# A nanobody against a Halothiobacillus DUF2288 protein

The starting design is a nanobody that sets all three of its binding loops against a DUF2288 domain-containing protein from Halothiobacillus.

Target: MTNELFPDDLSPDDLTPEERWSLFAGQTARIEWRELAPLFARGQVVLVDPALDLVDVAVAVADDNKSLVESWMQKAQFGLLDTKTAGTWAEGHTPIWAVVVHPWVLAQARQIQ

Starting nanobody: QVQLQESGGGLVQSGGSLRLSCAASRNISDFFGMGWYRQAPGNQRELVASIYGNGNKKYVDSVKGRFTISRDIAENTVYLQMNSLNPEDTAVYYCKGEDLIGFKEYDYWGKGTQVTVSS

The two are predicted to dock like this:
């Protein structure tokens, strides 16, 4: 008699939405424009509206929730980072929070307070 | 842990073509970017071409229209098709893999392959 042991392969794709939320919450970080600028130049930065919870958006993207993402895009709450906003971020002390959801970086400006 | 191995270098006459291959030990779709760099003796290593996880490509001006970067995810391989070679293209060519985990950058390099273009 043989027991088949299937090793647990833990990756973001194998997690429940709640587990994925916790993973992305722990990986969300404040970032300086200098670190983001090369990714922006590659077209890999997505702008997320400040009204949205960045981690909720990360989970939706990782879950391939197309209808939710499309609804945000139609409301201009989600899309590739535009040159005007990038220029604003490059000039000032805009606090930027970001999370990696491969192959994208989701970024959001936040006011402190 | 990540291994990159270049192949396809060699001696070629001016005007000729070569195709470089970079085989990865890990799924290349998981890199944030991959690319080819080159270094001639006495020079700094310079970018030649990049392909990013979203499919976007970048070329240094001196190779635009002559070189094409591509990838085959099933074969875990990135290619550099080099056409219309000239002696200024003579260099060691290196494959680079870039990863971004929690905003920590991880760069992986191959050992390089020599390309020599005779006049």
């Amino acid at each position: 008699m043989t027991n088949e042991l299937f090793p647990d392969d833990l990756s973001p794709d194998d997690l429940t939405p709640e587990e994925r939320w916790s993973l992305f919450a722990g990986q969300t970080a404040r970032i300086e424009w200098r670190e983001l600028a090369p990714l922006f130049a590659r077209g890999q930065v997505v702008l997320v509206d400040p009204a949205l919870d960045l981690v909720d958006v990360a989970v939706a993207v990782a879950d391939d929730n197309k209808s939710l993402v499309e609804s945000w895009m139609q409301k201009a709450q989600f899309g590739l980072l535009d040159t005007k906003t990038a220029g604003t971020w490059a000039e000032g002390h805009t606090p930027i929070w970001a999370v990696v959801v491969h192959p994208w970086v989701l970024a959001q400006a936040r006011q402190i307070q | 842990q990540v291994q990159l191995q270049e192949s396809g270098g060699g001696l070629v006459q001016s005007g000729g073509s070569l195709r470089l291959s970079c085989a990865a030990s890990r799924n290349i779709s998981d890199f944030f970017g991959m690319g080819w760099y080159r270094q001639a003796p006495g020079n700094q290593r310079e970018l030649v071409a990049s392909i990013y996880g979203n499919g976007n490509k970048k070329y240094v001006d001196s190779v635009k229209g002559r070189f094409t970067i591509s990838r085959d995810i099933a074969e875990n391989t990135v290619y550099l098709q080099m056409n219309s070679l000239n002696p200024e293209d003579t260099a060691v060519y290196y494959c680079k893999g870039e990863d971004l985990i929690g905003f920590k950058e991880y760069d992986y390099w191959g050992k390089g392959t020599q390309v020599t273009v005779s006049s």

Numbering runs sequentially along each chain and follows no antibody scheme. All structures and binding outcomes here are computed; none has been measured.

In CDR1, binder F32 lies among target L39, Q44, V100 and the stretch from H102 to V105. CDR2 meets the end of a target helix, where binder Y52, N54 and N56 gather around target R42. From CDR3, binder E98 forms a salt bridge with that arginine, while L100 and F103 cover a nonpolar surface around target V100. Each design is built on, and compared with, the best so far, called the incumbent.

## F32G/L100A

Benchmarked against the starting design, F32G/L100A ranks far lower for predicted binding. Glycine removes the ring from CDR1, and alanine shortens the leucine that lay against target L39 and V100. No reliable pose emerges. Lost nonpolar contact is the likely cause, though the two mutations cannot be weighed separately.

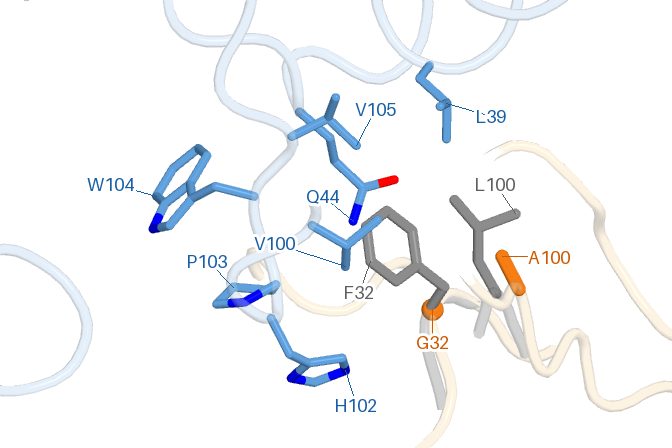
F32G/L100A laid onto the earlier pose, with old side chains gray, new ones orange and target residues, including L39, Q44 and V100, blue. Dashes in these pictures mark polar contacts in a single prediction; the discussion ignores those that don't recur across predictions.

## Y52E/N54D

The binder bearing Y52E/N54D is predicted to engage the target far less tightly than the incumbent, and cannot be placed with confidence. Acids might seem natural partners for target R42. However, binder Y52 rests against that residue, and N54 hydrogen-bonds to the backbone of target R42 and G43. Aspartate lacks asparagine's donor group, which may contribute to the loss.

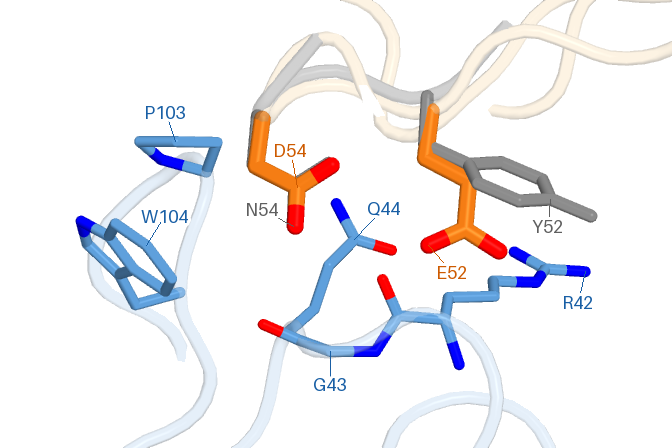
Y52E/N54D laid onto the earlier pose, beside target R42, G43 and Q44.

## F32R

The computed outcome for F32R, compared with the incumbent, is a large loss. The phenylalanine touched target L39, V100, P103 and V105, whose side chains offer nothing to a charged group. The variant has no dependable pose, plausibly because arginine is costly to bury there.

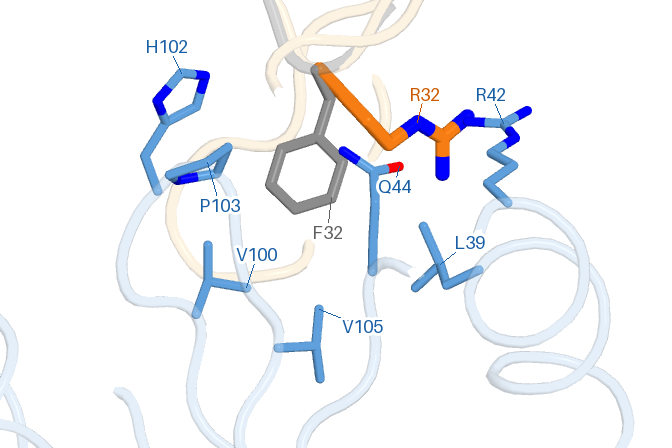
F32R laid onto the earlier pose, among target L39, R42, V100 and P103.

## F32L/L100T

Set against the incumbent, F32L/L100T ranks far lower in modelled binding, with no convincing pose. Leucine keeps binder position 32 nonpolar but replaces a flat ring with a branch, while threonine brings a shorter, more polar group to the site facing target L39 and V100. Either change, or both, could be responsible.

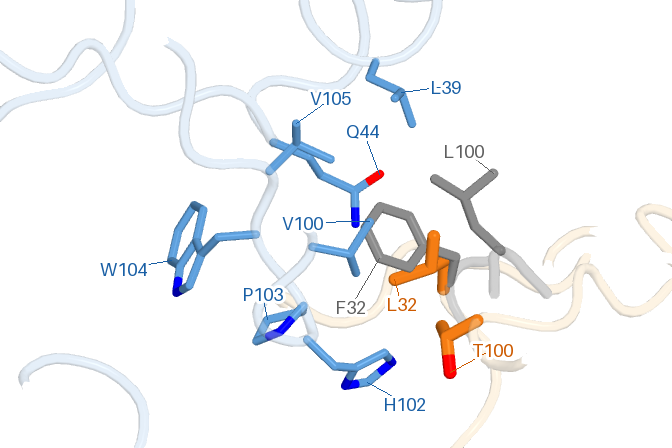
F32L/L100T laid onto the earlier pose, near target L39, V100 and V105.

## N54K

With N54K, the binder is expected to hold the target far less tightly than the incumbent does. The asparagine bonded to the target backbone at R42 and G43 while fitting against Q44 and W104. Lysine can donate hydrogen bonds too, but is probably too long for this geometry, and the complex becomes uncertain.

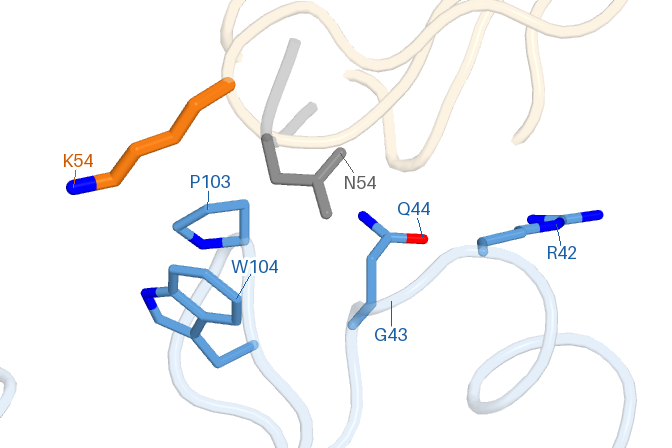
N54K laid onto the earlier pose, beside target R42, G43 and W104.

## D30R/K57T

For D30R/K57T, the predicted outcome relative to the incumbent is a gain, and both mutations are carried forward. The pose shifts, yet binder residue 30 keeps its hydrogen bond to target H102, made through its own backbone. Binder residue 57 has no lasting target contact before or after. Replacing an acid may suit the target's acidic N-terminal region, but the contacts do not establish a cause.

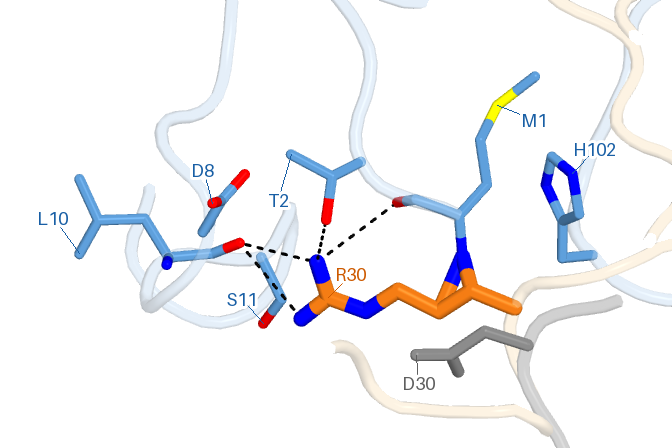
D30R with target D8, L10, S11 and H102.

## N54V

Compared with the new incumbent, N54V ranks far lower for predicted binding and yields no trustworthy pose. Valine is close to asparagine in size, but its side chain cannot bond to the backbone of target R42 and G43. Together with the lysine result, this suggests that the site needs both compactness and a hydrogen-bond donor.

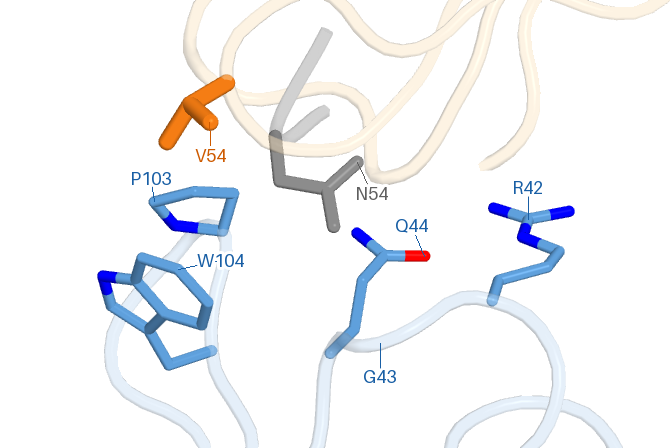
N54V beside target R42, G43 and W104.

## F103L

The binder bearing F103L is modelled as engaging the target more tightly than the incumbent, and takes its place. The phenylalanine lay on target I31, A98, V99, V100 and V105; leucine settles on A29, A98 and V100. Elsewhere, binder R26 gains a hydrogen bond to the backbone of target D8. A smaller nonpolar group may let the nanobody seat more comfortably, even though it covers less of this patch.

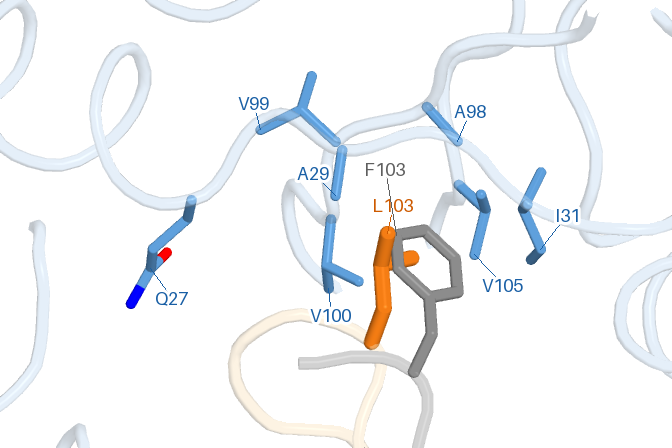
F103L against target A29, I31, A98 and V100.

## L100G

With the incumbent as reference, the computed result of L100G is a heavy loss. Glycine removes the side chain that met target L39 and V100, and no clear binding mode remains. This mutation isolates position 100: the leucine appears important, although glycine may also loosen CDR3.

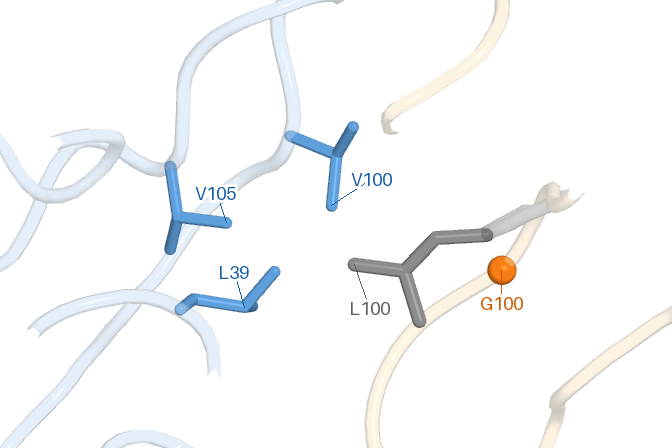
L100G near target L39, V100 and V105.

## I101Q

Benchmarked against the incumbent, I101Q ranks about equally for predicted binding and is not kept. Isoleucine rested on target L5, whereas glutamine only grazes P7, and the bond from binder R26 to target D8 disappears. These contacts with the target's N-terminal region seem to contribute little.

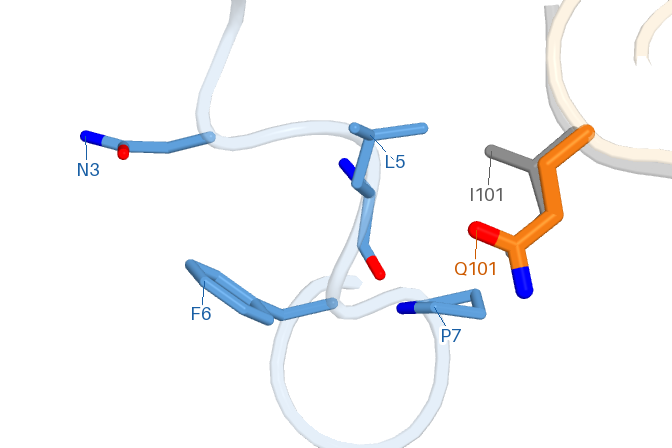
I101Q near target L5, F6 and P7.

## G53K

The G53K binder is predicted to engage the target far more weakly than the incumbent. The glycine only brushes target Q44 and P103, yet the lysine variant has no credible pose. There may be little room for a side chain so close to binder N54.

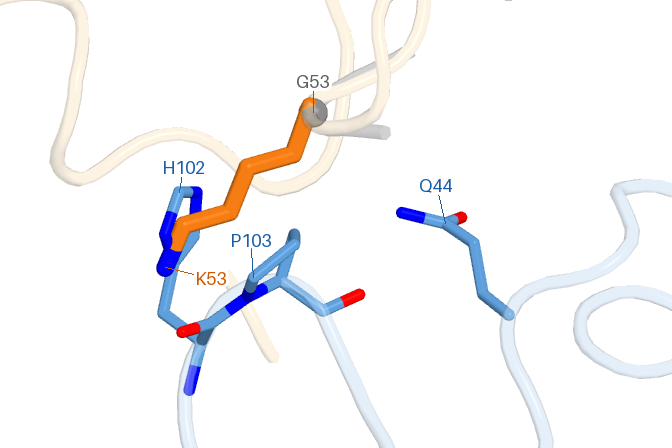
G53K laid onto the earlier pose, beside target Q44, H102 and P103.

## G53W

The modelled outcome for G53W, against the incumbent, is a large loss, again without a settled pose. Since an uncharged ring fares as poorly as lysine, charge alone is an unlikely explanation. Both may crowd target Q44 and P103, or CDR2 may need a backbone shape that glycine adopts easily.

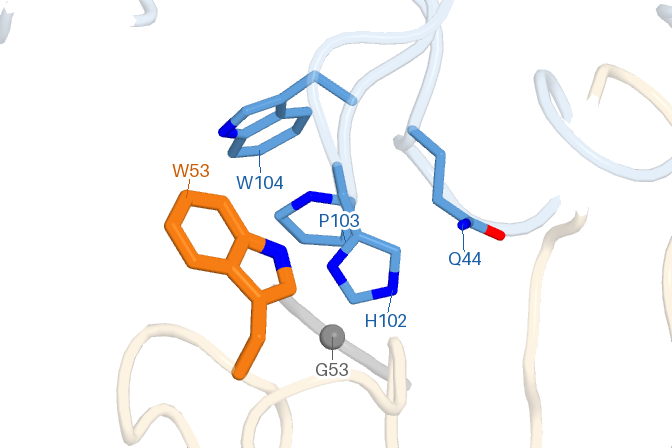
G53W beside target Q44, P103 and W104.

## R30S/T57K

Alongside the incumbent, R30S/T57K ranks about level in computed binding, so R30 and T57 stay. Arginine lay against target S11, while serine merely skims H102, and binder R26 loses its bond to target D8. The restored lysine makes no persistent contact. The earlier gain may therefore owe more to removing aspartate than to adding arginine, though no single mutation tests this.

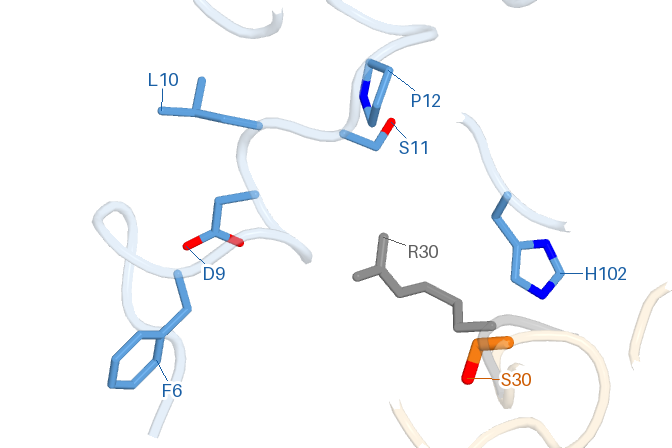
R30S with target D9, L10, S11 and H102.

## F32G/Y106G

Carrying F32G/Y106G, the binder is expected to grip the target far less tightly than the incumbent, and its placement is unresolved. Removing the F32 ring gives up packing against target L39, V100 and their neighbours. Binder Y106 has no stable target contact, but its removal could also contribute.

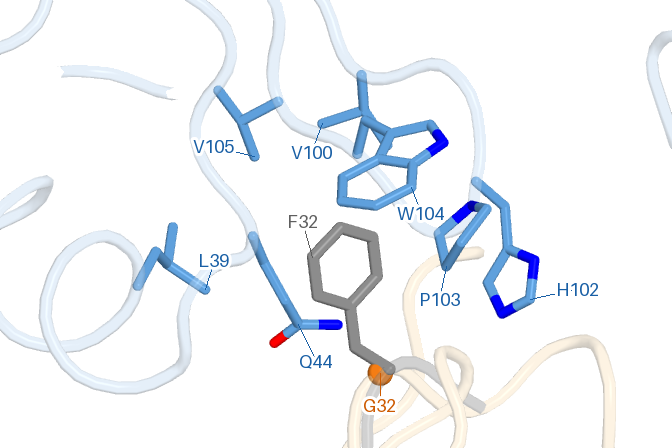
F32G laid onto the earlier pose, among target L39, Q44, V100 and P103.

## Y106D

Relative to the incumbent, the predicted outcome for Y106D is a severe loss, with no reliable pose. Direct contacts do not explain it, since the tyrosine has no steady hold on the target. It may support the shape of CDR3, or the new acid may be unwelcome near the target's acidic N-terminal region.

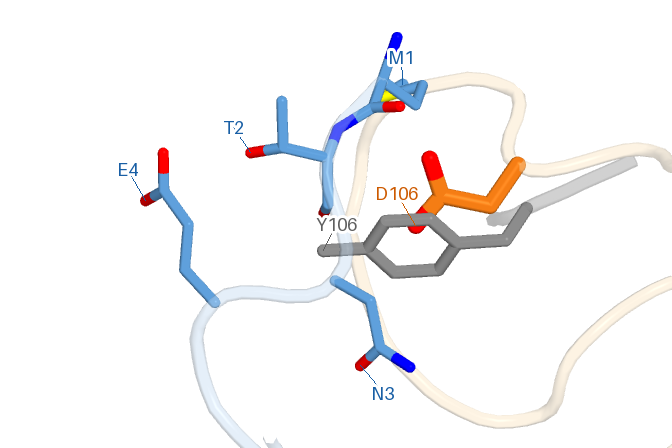
Y106D laid onto the earlier pose, with target M1, T2, N3 and E4.

## F32M

Benchmarked against the incumbent, F32M ranks far higher for predicted binding and is adopted. Methionine keeps the hydrogen bond from its backbone to target Q44, but its packing narrows to H102 and P103. Binder R30 gains a bond to the backbone of target D8, and binder L103 trades target V100 for I31. A flexible, unbranched nonpolar chain may fill this site while letting neighbouring contacts adjust, a combination that glycine, arginine and leucine do not offer.

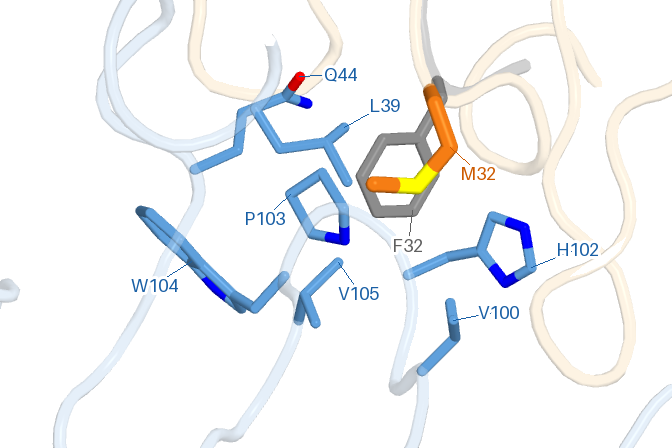
F32M among target Q44, V100, H102 and P103.

## G102I

The binder bearing G102I is computed to engage the target far less tightly than the new incumbent. Glycine lightly touched target Q27; isoleucine presses on both F6 and Q27. The pose shifts, however, and binder R30 loses its bonds to the backbone of target D8 and L10. The added bulk seems to gain local contact at the expense of the wider fit.

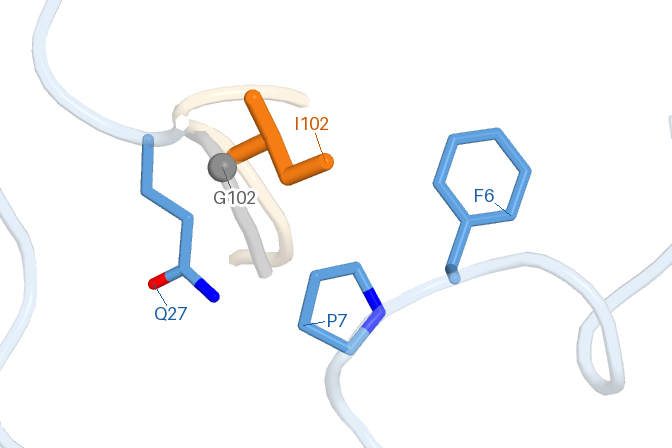
G102I beside target F6, P7 and Q27.

## The resulting design

The best design carries D30R/F32M/K57T/F103L. It ranks far above the start for predicted binding, and its interface is modelled with confidence.

Final nanobody: QVQLQESGGGLVQSGGSLRLSCAASRNISRFMGMGWYRQAPGNQRELVASIYGNGNTKYVDSVKGRFTISRDIAENTVYLQMNSLNPEDTAVYYCKGEDLIGLKEYDYWGKGTQVTVSS

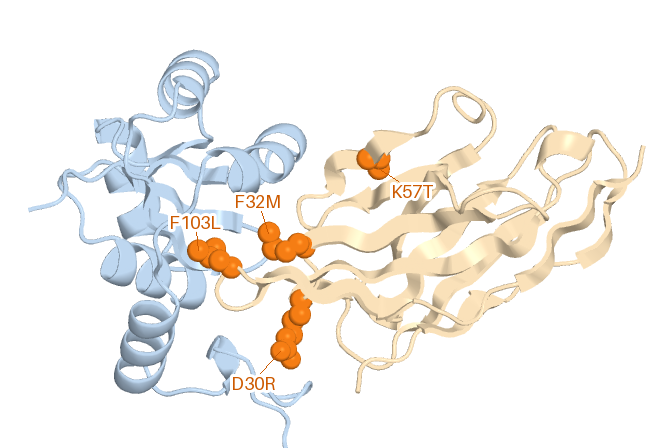
The final complex, with the target pale blue, the binder pale orange and the side chains that differ from the start as orange spheres.

## What this target wants from a binder

The predictions favor nonpolar side chains of moderate size at the centre of the interface: methionine at binder position 32 against target H102 and P103, leucine at 100 against target V100, and leucine at 103 on target A29, I31 and A98. Fit appears to count for more than breadth of contact.

Around target R42, they favor the original polar arrangement, especially binder N54 bonding to the target backbone. Binder Y52, N56 and E98 also keep their contacts there, though none is tested alone. Arginine at binder position 30 reaches the backbone of the target's acidic N-terminal loop, although serine scores similarly in an earlier paired change. Binder position 101 tolerates glutamine.

The predictions disfavor arginine or glycine at binder position 32, a shortened side chain at 100, replacement of the amide at 54, bulk in place of G53 or G102, and an acid in place of Y106. Residues that scarcely meet the target can still be among the least free to change.